A Two-Helix Minibinder for a DUF3598 Protein

The only cysteine in our target sits on a strand, on a face rich in leucines, valines and other greasy side chains, with charged loops around the rim. That face is our binding site. The target is a DUF3598 domain-containing protein from Actinomycetes, possibly just one domain of it, and the binder is a 70-residue miniprotein that lays two helices across the strands.

Here is the target: MTLRDFLEQTLGVWDGFYVHLSPDGEVVERFPSRQELRLEGTRWYERIVYRPGSAEESVSDFRGELDASGQLKLGMAGFTGQAVLIDRRTLFFTGEWEDSGVRVNELVTLPGEHAKVRLWQRFQGGELVGCSIIRETRRVGAVPEHWR

And here is the starting binder: MSEIEKSLFKEALKSVEQFDRFLKDVEERRARSGGGDDEDDDFALESIKYNFERLKRRIYRAYRKKFLQQ

Predicted complex (target, then binder):
């Protein structure tokens, strides 16, 4: 099992639900999401639509590339990161926003073919500033919309 | 396994250990305060604990396989 094999398992459209926690463990937000993942050759693309269809809807786009060693590296303006395969259903990602110095750690697991769980931790100056858990269900047969 | 992959694994383990401590601290604070808490927040936190425990087991199993077998 390679990192590419793991990424291929994650492709498509996912309906998700975010729970954001403060560093004190208070639930500060809960909201739905849509995640769209594509891999074209070695180029990896992610779009996350937060609160889809609402007045507060917003979008984040991430881009990366699988290198010759099979590692995923994100190389987009203001953010750099990399990933490692932990086991056949678990990936660890770590990255940093250059302007703020905020570091992000993410653990992604696939408990089933159509289920995904992601854990985000955010650090500033080595201190935890927030975390999130995201539970996602595959929208079977759907194609990423922003790339049509 | 490359040195970069070893370093990332160790960082993943630190991430898990930090979150484990975080959840324990949250549980302790909630046990002390008691009243006024949202039942939906309690459900969300229990779901987080459940999913995190499963993730923790996978990470430790992978670590044992890759670093402690010999």
């Amino acid at each position: 099992m390679t990192l590419r094999d793991f990424l291929e398992q994650t492709l498509g459209v996912w309906d998700g639900f975010y729970v954001h926690l403060s560093p004190d463990g208070e639930v500060v937000e809960r909201f739905p999401s849509r995640q769209e993942l594509r891999l074209e050759g070695t180029r990896w693309y992610e779009r996350i639509v937060y609160r889809p269809g609402s007045a507060e809807e917003s979008v984040s786009d991430f881009r990366g590339e699988l290198d010759a060693s099979g590692q995923l590296k994100l190389g987009m303006a203001g953010f750099t990161g990399q990933a490692v395969l932990i086991d056949r259903r678990t990936l660890f990602f770590t990255g940093e926003w250059e302007d703020s110095g905020v570091r992000v750690n993410e653990l992604v697991t696939l408990p089933g073919e159509h289920a995904k769980v992601r854990l985000w931790q955010r650090f500033q100056g080595g201190e935890l500033v927030g975390c999130s858990i995201i539970r996602e269900t595959r929208r079977v047969g759907a194609v990423p919309e922003h790339w049509r | 396994m490359s040195e970069i992959e070893k370093s990332l694994f160790k960082e993943a383990l630190k991430s898990v250990e930090q979150f484990d401590r975080f959840l324990k601290d949250v549980e302790e604070r909630r046990a002390r305060s008691g009243g006024g808490d949202d039942e939906d927040d309690d459900f969300a936190l229990e779901s987080i604990k459940y999913n995190f425990e499963r993730l923790k087991r996978r990470i430790y199993r992978a670590y044992r396989k890759k670093f402690l077998q010999q």

Every structure and outcome here is a computer prediction, and none has been tested at the bench. Each step makes one edit to the best design so far, which we call the reference. Edited residues always belong to the binder.

We begin in the first helix with Phe22 to Trp, and predicted binding rises sharply. The phenylalanine rests against the target's Leu21, Pro23, Gly25, Leu128 and Cys131. Tryptophan keeps only the last two packing contacts, but adds a hydrogen bond to the Pro23 backbone. Its ring has an NH that phenylalanine lacks, so it probably suits a spot where greasy strands meet a loop's exposed backbone. Other contacts shift too: the binder's Arg29 gains a salt bridge to Asp24, while its Glu11 loses one to Arg103. This design becomes the reference.

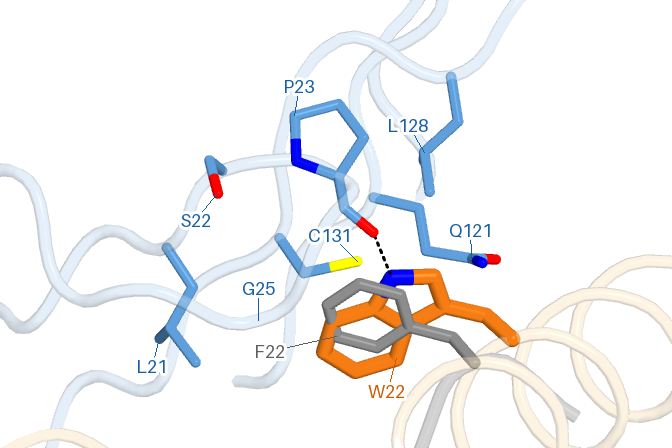
Phe22 to Trp near the target's Pro23, Leu128 and Cys131, with the old side chain gray, the new one orange and target residues blue. Each close-up shows one of several predicted models, with close polar atoms joined by dashes; the text counts only contacts that most of the models share.

One turn back, Gln18 to Val doesn't move predicted binding. Glutamine leans on the target's Phe123, and valine touches both Phe123 and Gln121. Apparently either will do here, and we keep the reference.

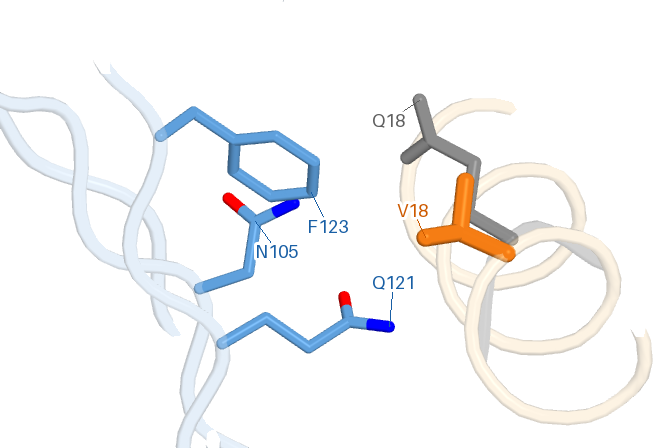
Gln18 to Val beside the target's Gln121 and Phe123.

After Phe9 to Arg, also in the first helix, the modelled binder holds on far more loosely than the reference. The ring packs against the target's Ile86, whereas arginine gives that up for a hydrogen bond to the Leu85 backbone. One polar bond seems poor payment for uncovering a hydrophobic side chain, so Phe9 stays.

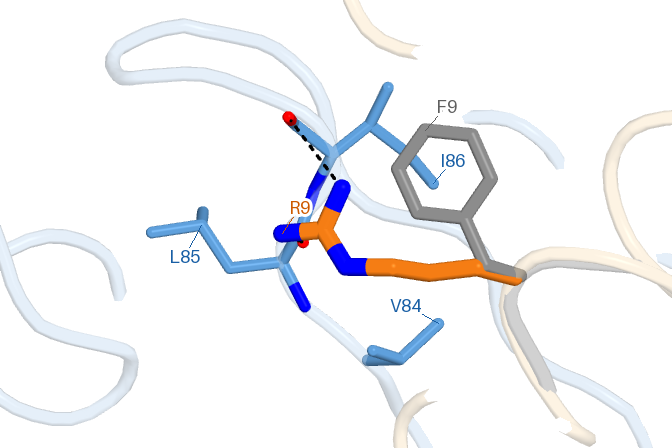
Phe9 to Arg with the target's Val84, Leu85 and Ile86.

Next we check Ala12 to Ile, and in silico it looks like a major downgrade. Alanine faces the target's Phe92 from the first helix. Isoleucine reaches Ile86 as well, but the binder's neighboring Glu11 comes off Phe92, and its Arg58 loses a hydrogen bond to Thr90. The likely trouble is space: a branched side chain may prop the helix away from the strands.

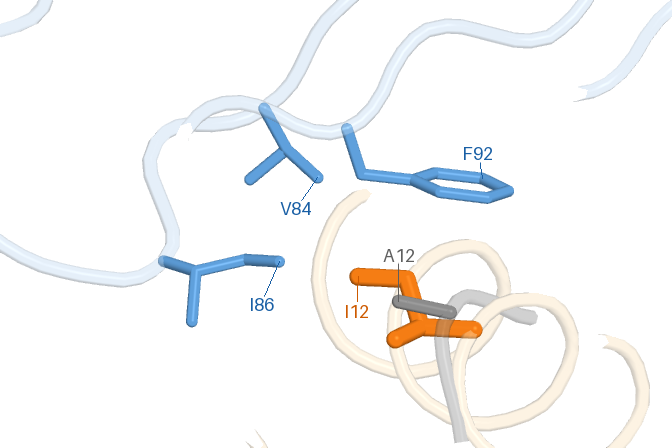
Ala12 to Ile facing the target's Ile86 and Phe92.

Near the end of the second helix, Lys66 to Trp makes predicted binding drop. Lysine donates a hydrogen bond to the backbone of the target's Ile86. Tryptophan only grazes Val84, Leu85 and Ile86, so it seems to surrender that bond without finding a surface to settle on.

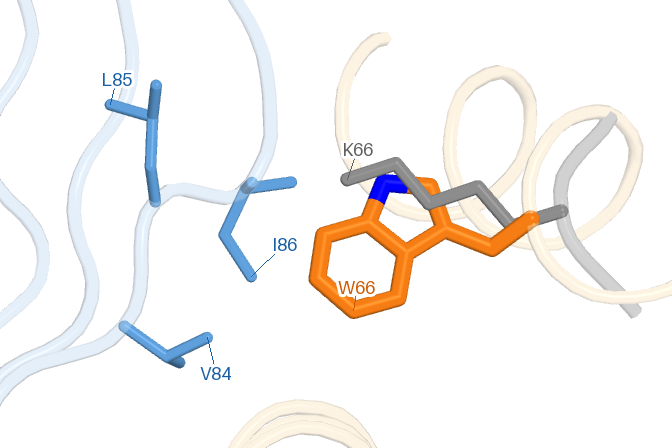
Lys66 to Trp alongside the target's Val84, Leu85 and Ile86.

Ala44 to Leu, early in the second helix, badly impairs computed binding. Alanine sits on the target's Leu21, while leucine meets Val19 instead. Nearby, the binder's Asp40 loses its salt bridge to Arg30, and its Asp41 lets go of Glu26 and the Val27 backbone. This suggests the larger side chain pushes this end of the helix out of place.

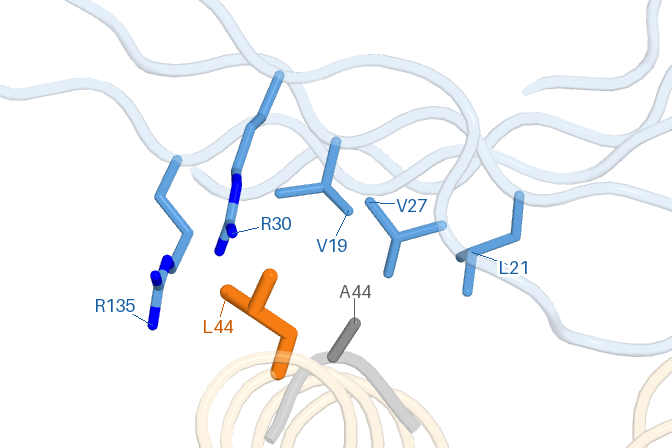
Ala44 to Leu among the target's Val19, Leu21, Val27 and Arg30.

With Leu8 to Ala, the binder's predicted grip is much looser than the reference's. From the first helix, leucine spans the target's Gln82 and Val84, and alanine reaches only Val84. The binder's Glu5 also slips off Gln71. Here the helix probably needs a longer hydrophobic side chain to bridge the distance to the strand.

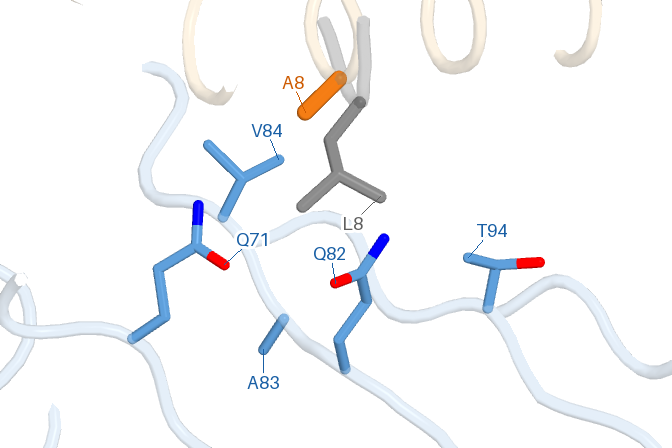
Leu8 to Ala near the target's Gln71, Gln82 and Val84.

We run Glu11 to Gln, and it looks like an upgrade in predicted binding. Both side chains pack from the first helix onto the target's Phe92, so the contacts don't explain the gain. The glutamate has already lost its salt bridge in the reference, and perhaps a neutral amide is easier to hold against an aromatic ring than an unpaired charge. The new reference carries both Trp22 and Gln11.

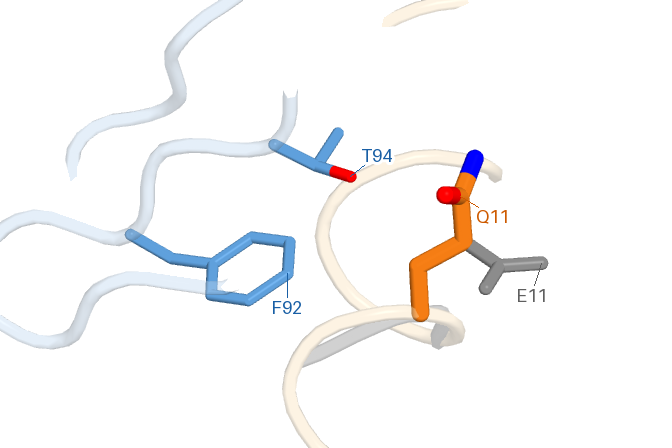
Glu11 to Gln next to the target's Phe92 and Thr94.

Given Gln18 to Phe, predicted binding falls. The ring keeps glutamine's contact with the target's Phe123 and adds Leu128, while the binder's Ser15 gains hydrogen bonds to Gln121 and its Leu55 leaves Thr90. Those changes offer no clear reason for the decline. Since valine is tolerated here, the ring may simply be too bulky.

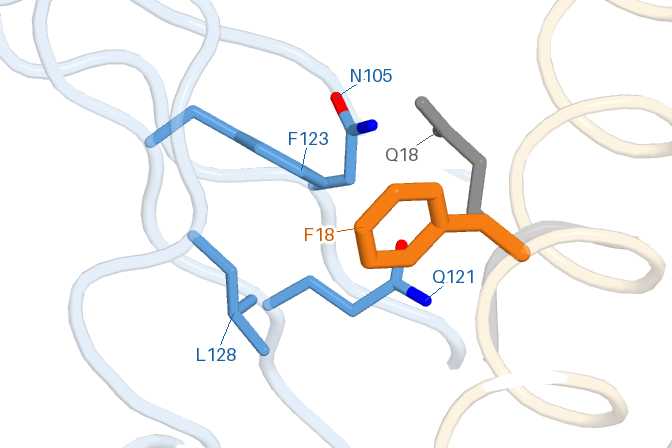
Gln18 to Phe near the target's Phe123 and Leu128.

Asp40 to Glu, at the start of the second helix, makes no real difference to computed binding. Both acids form a salt bridge with the target's Arg30, and the longer one also touches Val27. A flexible arginine can presumably accommodate either length. The reference keeps its aspartate.

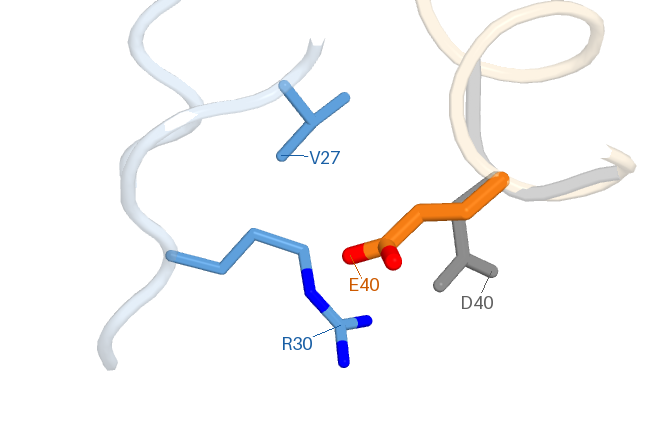
Asp40 to Glu with the target's Val27 and Arg30.

After Leu45 to Arg, in the same helix, the binder is predicted to hold about as tightly as the reference. Leucine's packing on the target's Leu21 gives way to a hydrogen bond with the Gly25 backbone, and the binder's Trp22 picks up Leu21, perhaps compensating. We keep the leucine. Notice that Asp40 and Asp41 lose the same contacts as with Ala44 to Leu, so those losses alone are unlikely to explain that earlier drop.

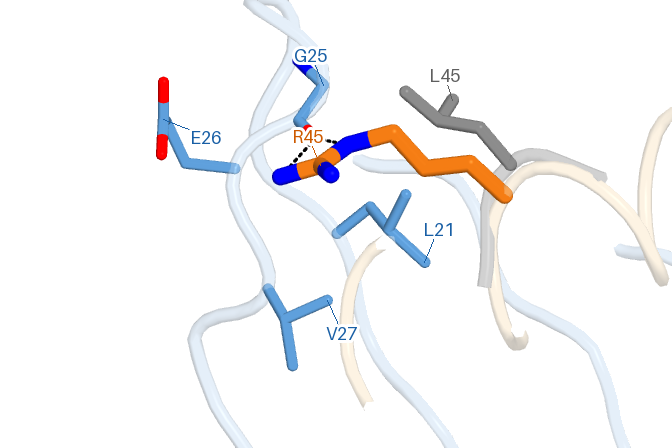
Leu45 to Arg near the target's Leu21, Gly25 and Val27.

Back in the first helix, Glu5 to Arg comes out of the calculation as a downgrade. Glutamate lies against the target's Gln71 and Val84, and arginine retains only Val84. But the Gln71 contact also disappears with Gln18 to Val, at no apparent cost. The reversed charge may matter, although the contacts don't show how.

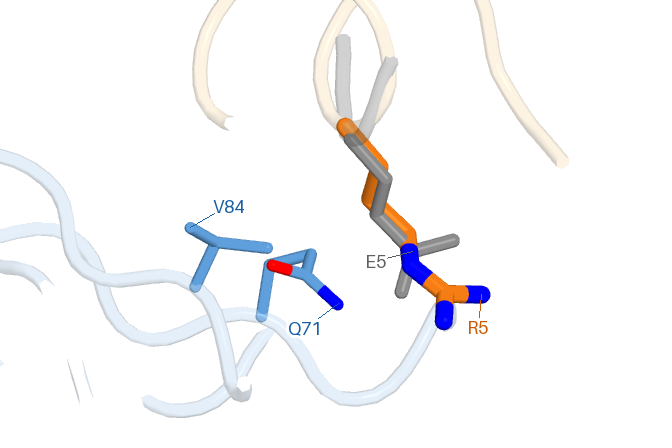
Glu5 to Arg beside the target's Gln71 and Val84.

Expected binding plunges with Ala12 to Gln. Alanine fits against the target's Phe92, but with glutamine the binder has no reliably predicted placement, so we can't describe new contacts. A greasy replacement and a polar one both fare very poorly here, which points to size as the shared problem.

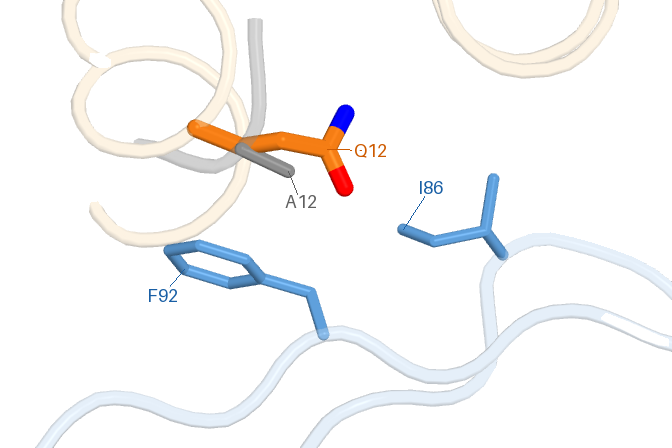
Ala12 to Gln with the target's Ile86 and Phe92.

Ile4 to Asn, at the start of the first helix, leaves predicted binding where it is. Isoleucine hardly reaches the target's Gln71 and Gln82, while asparagine hydrogen-bonds to both. At an exposed edge, such bonds probably just replace bonds to water. The reference stands.

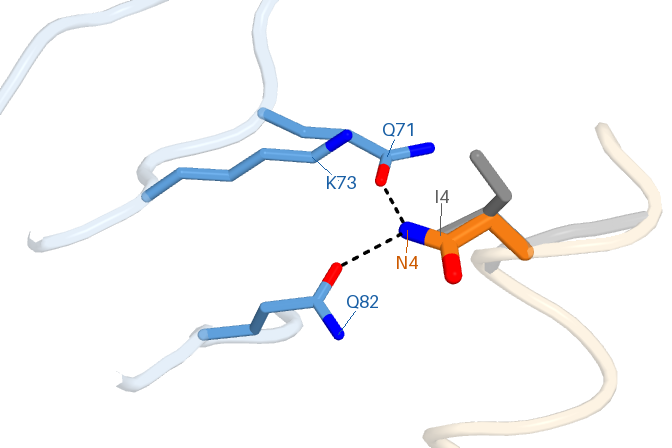
Ile4 to Asn near the target's Gln71 and Gln82.

Following Arg58 to Gln, in the second helix, the modelled hold is looser than the reference's. Arginine packs against the target's Asp87, forms a salt bridge with it and hydrogen-bonds to Thr90. Glutamine preserves only the Thr90 bond, and the binder's Leu55 stops touching that threonine. Arginine's charge and reach both seem useful here.

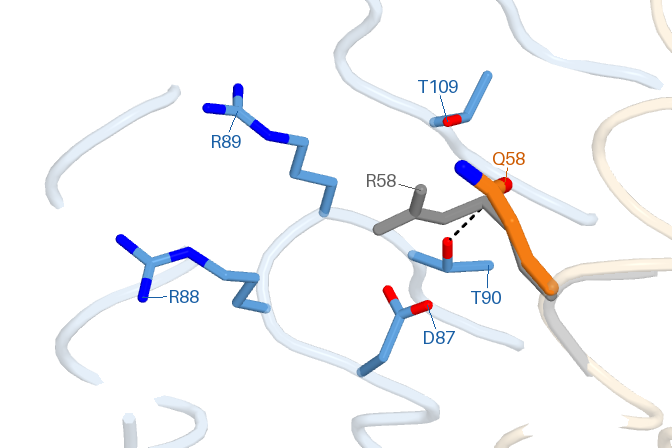
Arg58 to Gln with the target's Asp87 and Thr90.

We try Ser47 to Ala in silico, and it looks like a wash. Serine, in the second helix, hydrogen-bonds to the target's Arg135, and alanine merely brushes Arg135 and Ile133. The bond seems to be worth little, or alanine's liking for helices may offset its loss. We stay with serine.

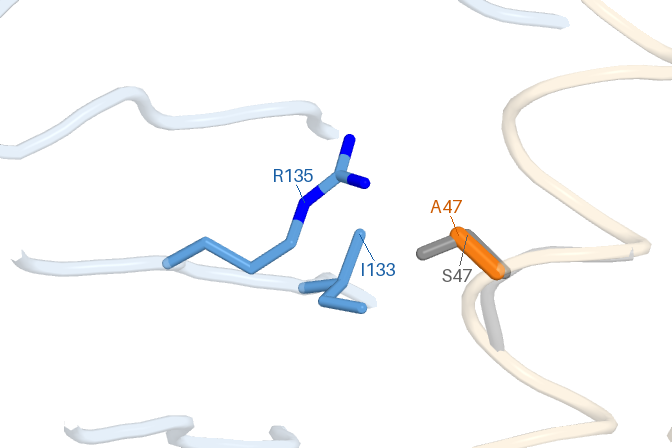
Ser47 to Ala near the target's Ile133 and Arg135.

Predicted binding drops steeply when we change its neighbor, Ile48 to Tyr. Isoleucine nestles against the target's Leu21 and Ile133. Tyrosine keeps both, adds Leu119, Cys131 and Ser132, and hydrogen-bonds to the Trp120 backbone. Meanwhile, though, the binder's Phe19 loses Leu119, and its Ala44 and Leu45 lose Leu21. The ring appears to win its contacts by crowding others out of a well-filled core.

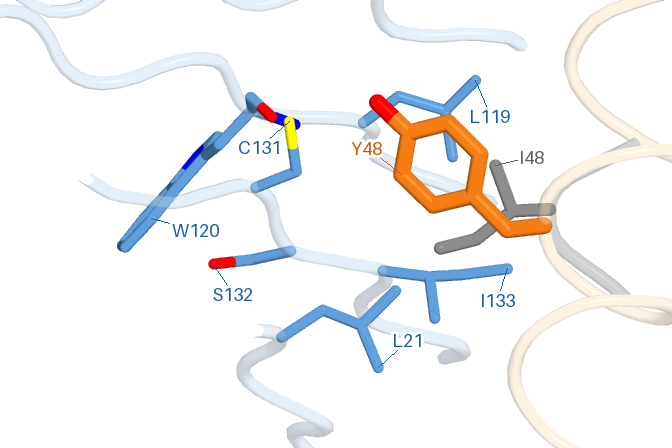
Ile48 to Tyr among the target's Leu21, Leu119, Trp120, Cys131 and Ile133.

Arg29 to Gln, late in the first helix, has little effect on computed binding. Arginine forms a salt bridge with the target's Asp24, which glutamine scarcely touches, although the binder's Val26 now packs there. Unlike the pair at Arg58, this one seems dispensable, perhaps because water screens it. The reference is unchanged.

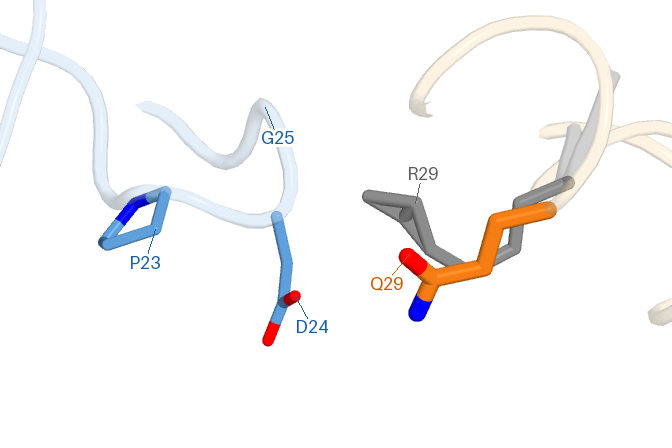
Arg29 to Gln beside the target's Pro23, Asp24 and Gly25.

After Lys66 to Val, the binder is expected to hold more weakly than the reference. Lysine's hydrogen bond to the backbone of the target's Ile86 goes, and the short valine makes no lasting contact. Tryptophan loses the same bond, so both results suggest that this position needs a long, flexible donor.

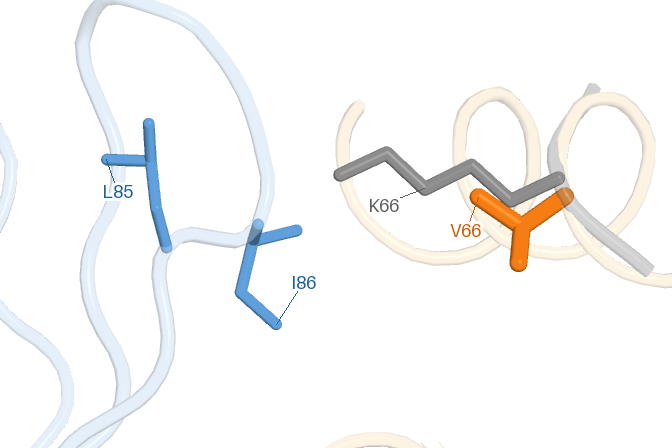
Lys66 to Val with the target's Leu85 and Ile86.

The best design, then, carries just two edits, Phe22 to Trp and Glu11 to Gln. It is predicted to bind far better than the starting binder, and its interface is modelled with confidence.

Here is its sequence: MSEIEKSLFKQALKSVEQFDRWLKDVEERRARSGGGDDEDDDFALESIKYNFERLKRRIYRAYRKKFLQQ

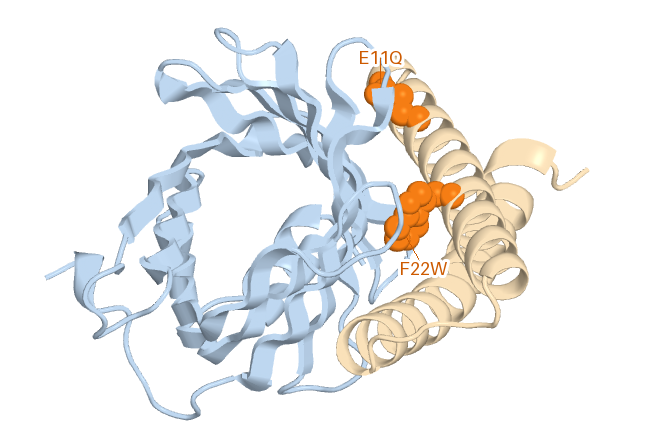
The final complex, with the target pale blue, the binder pale orange and the side chains that differ from the start as orange spheres.

So what does this target want? The predictions favor hydrophobic side chains sized to its strands: the binder's Leu8 on the target's Val84, Phe9 on Ile86, a small Ala12 against Phe92, and Ala44 and Ile48 over Leu21. The binder's Phe19, Phe52, Leu55 and Ile59 complete that core around the target's Leu107 and Leu119, though no step tests them.

They also favor a few well-placed polar groups. Trp22 covers the target's Leu128 and Cys131 while bonding to the Pro23 backbone, neutral Gln11 lies on Phe92, Arg58 pairs with Asp87, and Lys66 reaches the Ile86 backbone. Binder positions 4, 29, 40, 45 and 47 each accept the one alternative tried.

The predictions argue against extra bulk at binder positions 12, 44 and 48, phenylalanine at 18, shrinking Leu8, and arginine at 5 or 9. On this surface, they favor a side chain that fits the available space over one that simply touches more of the target.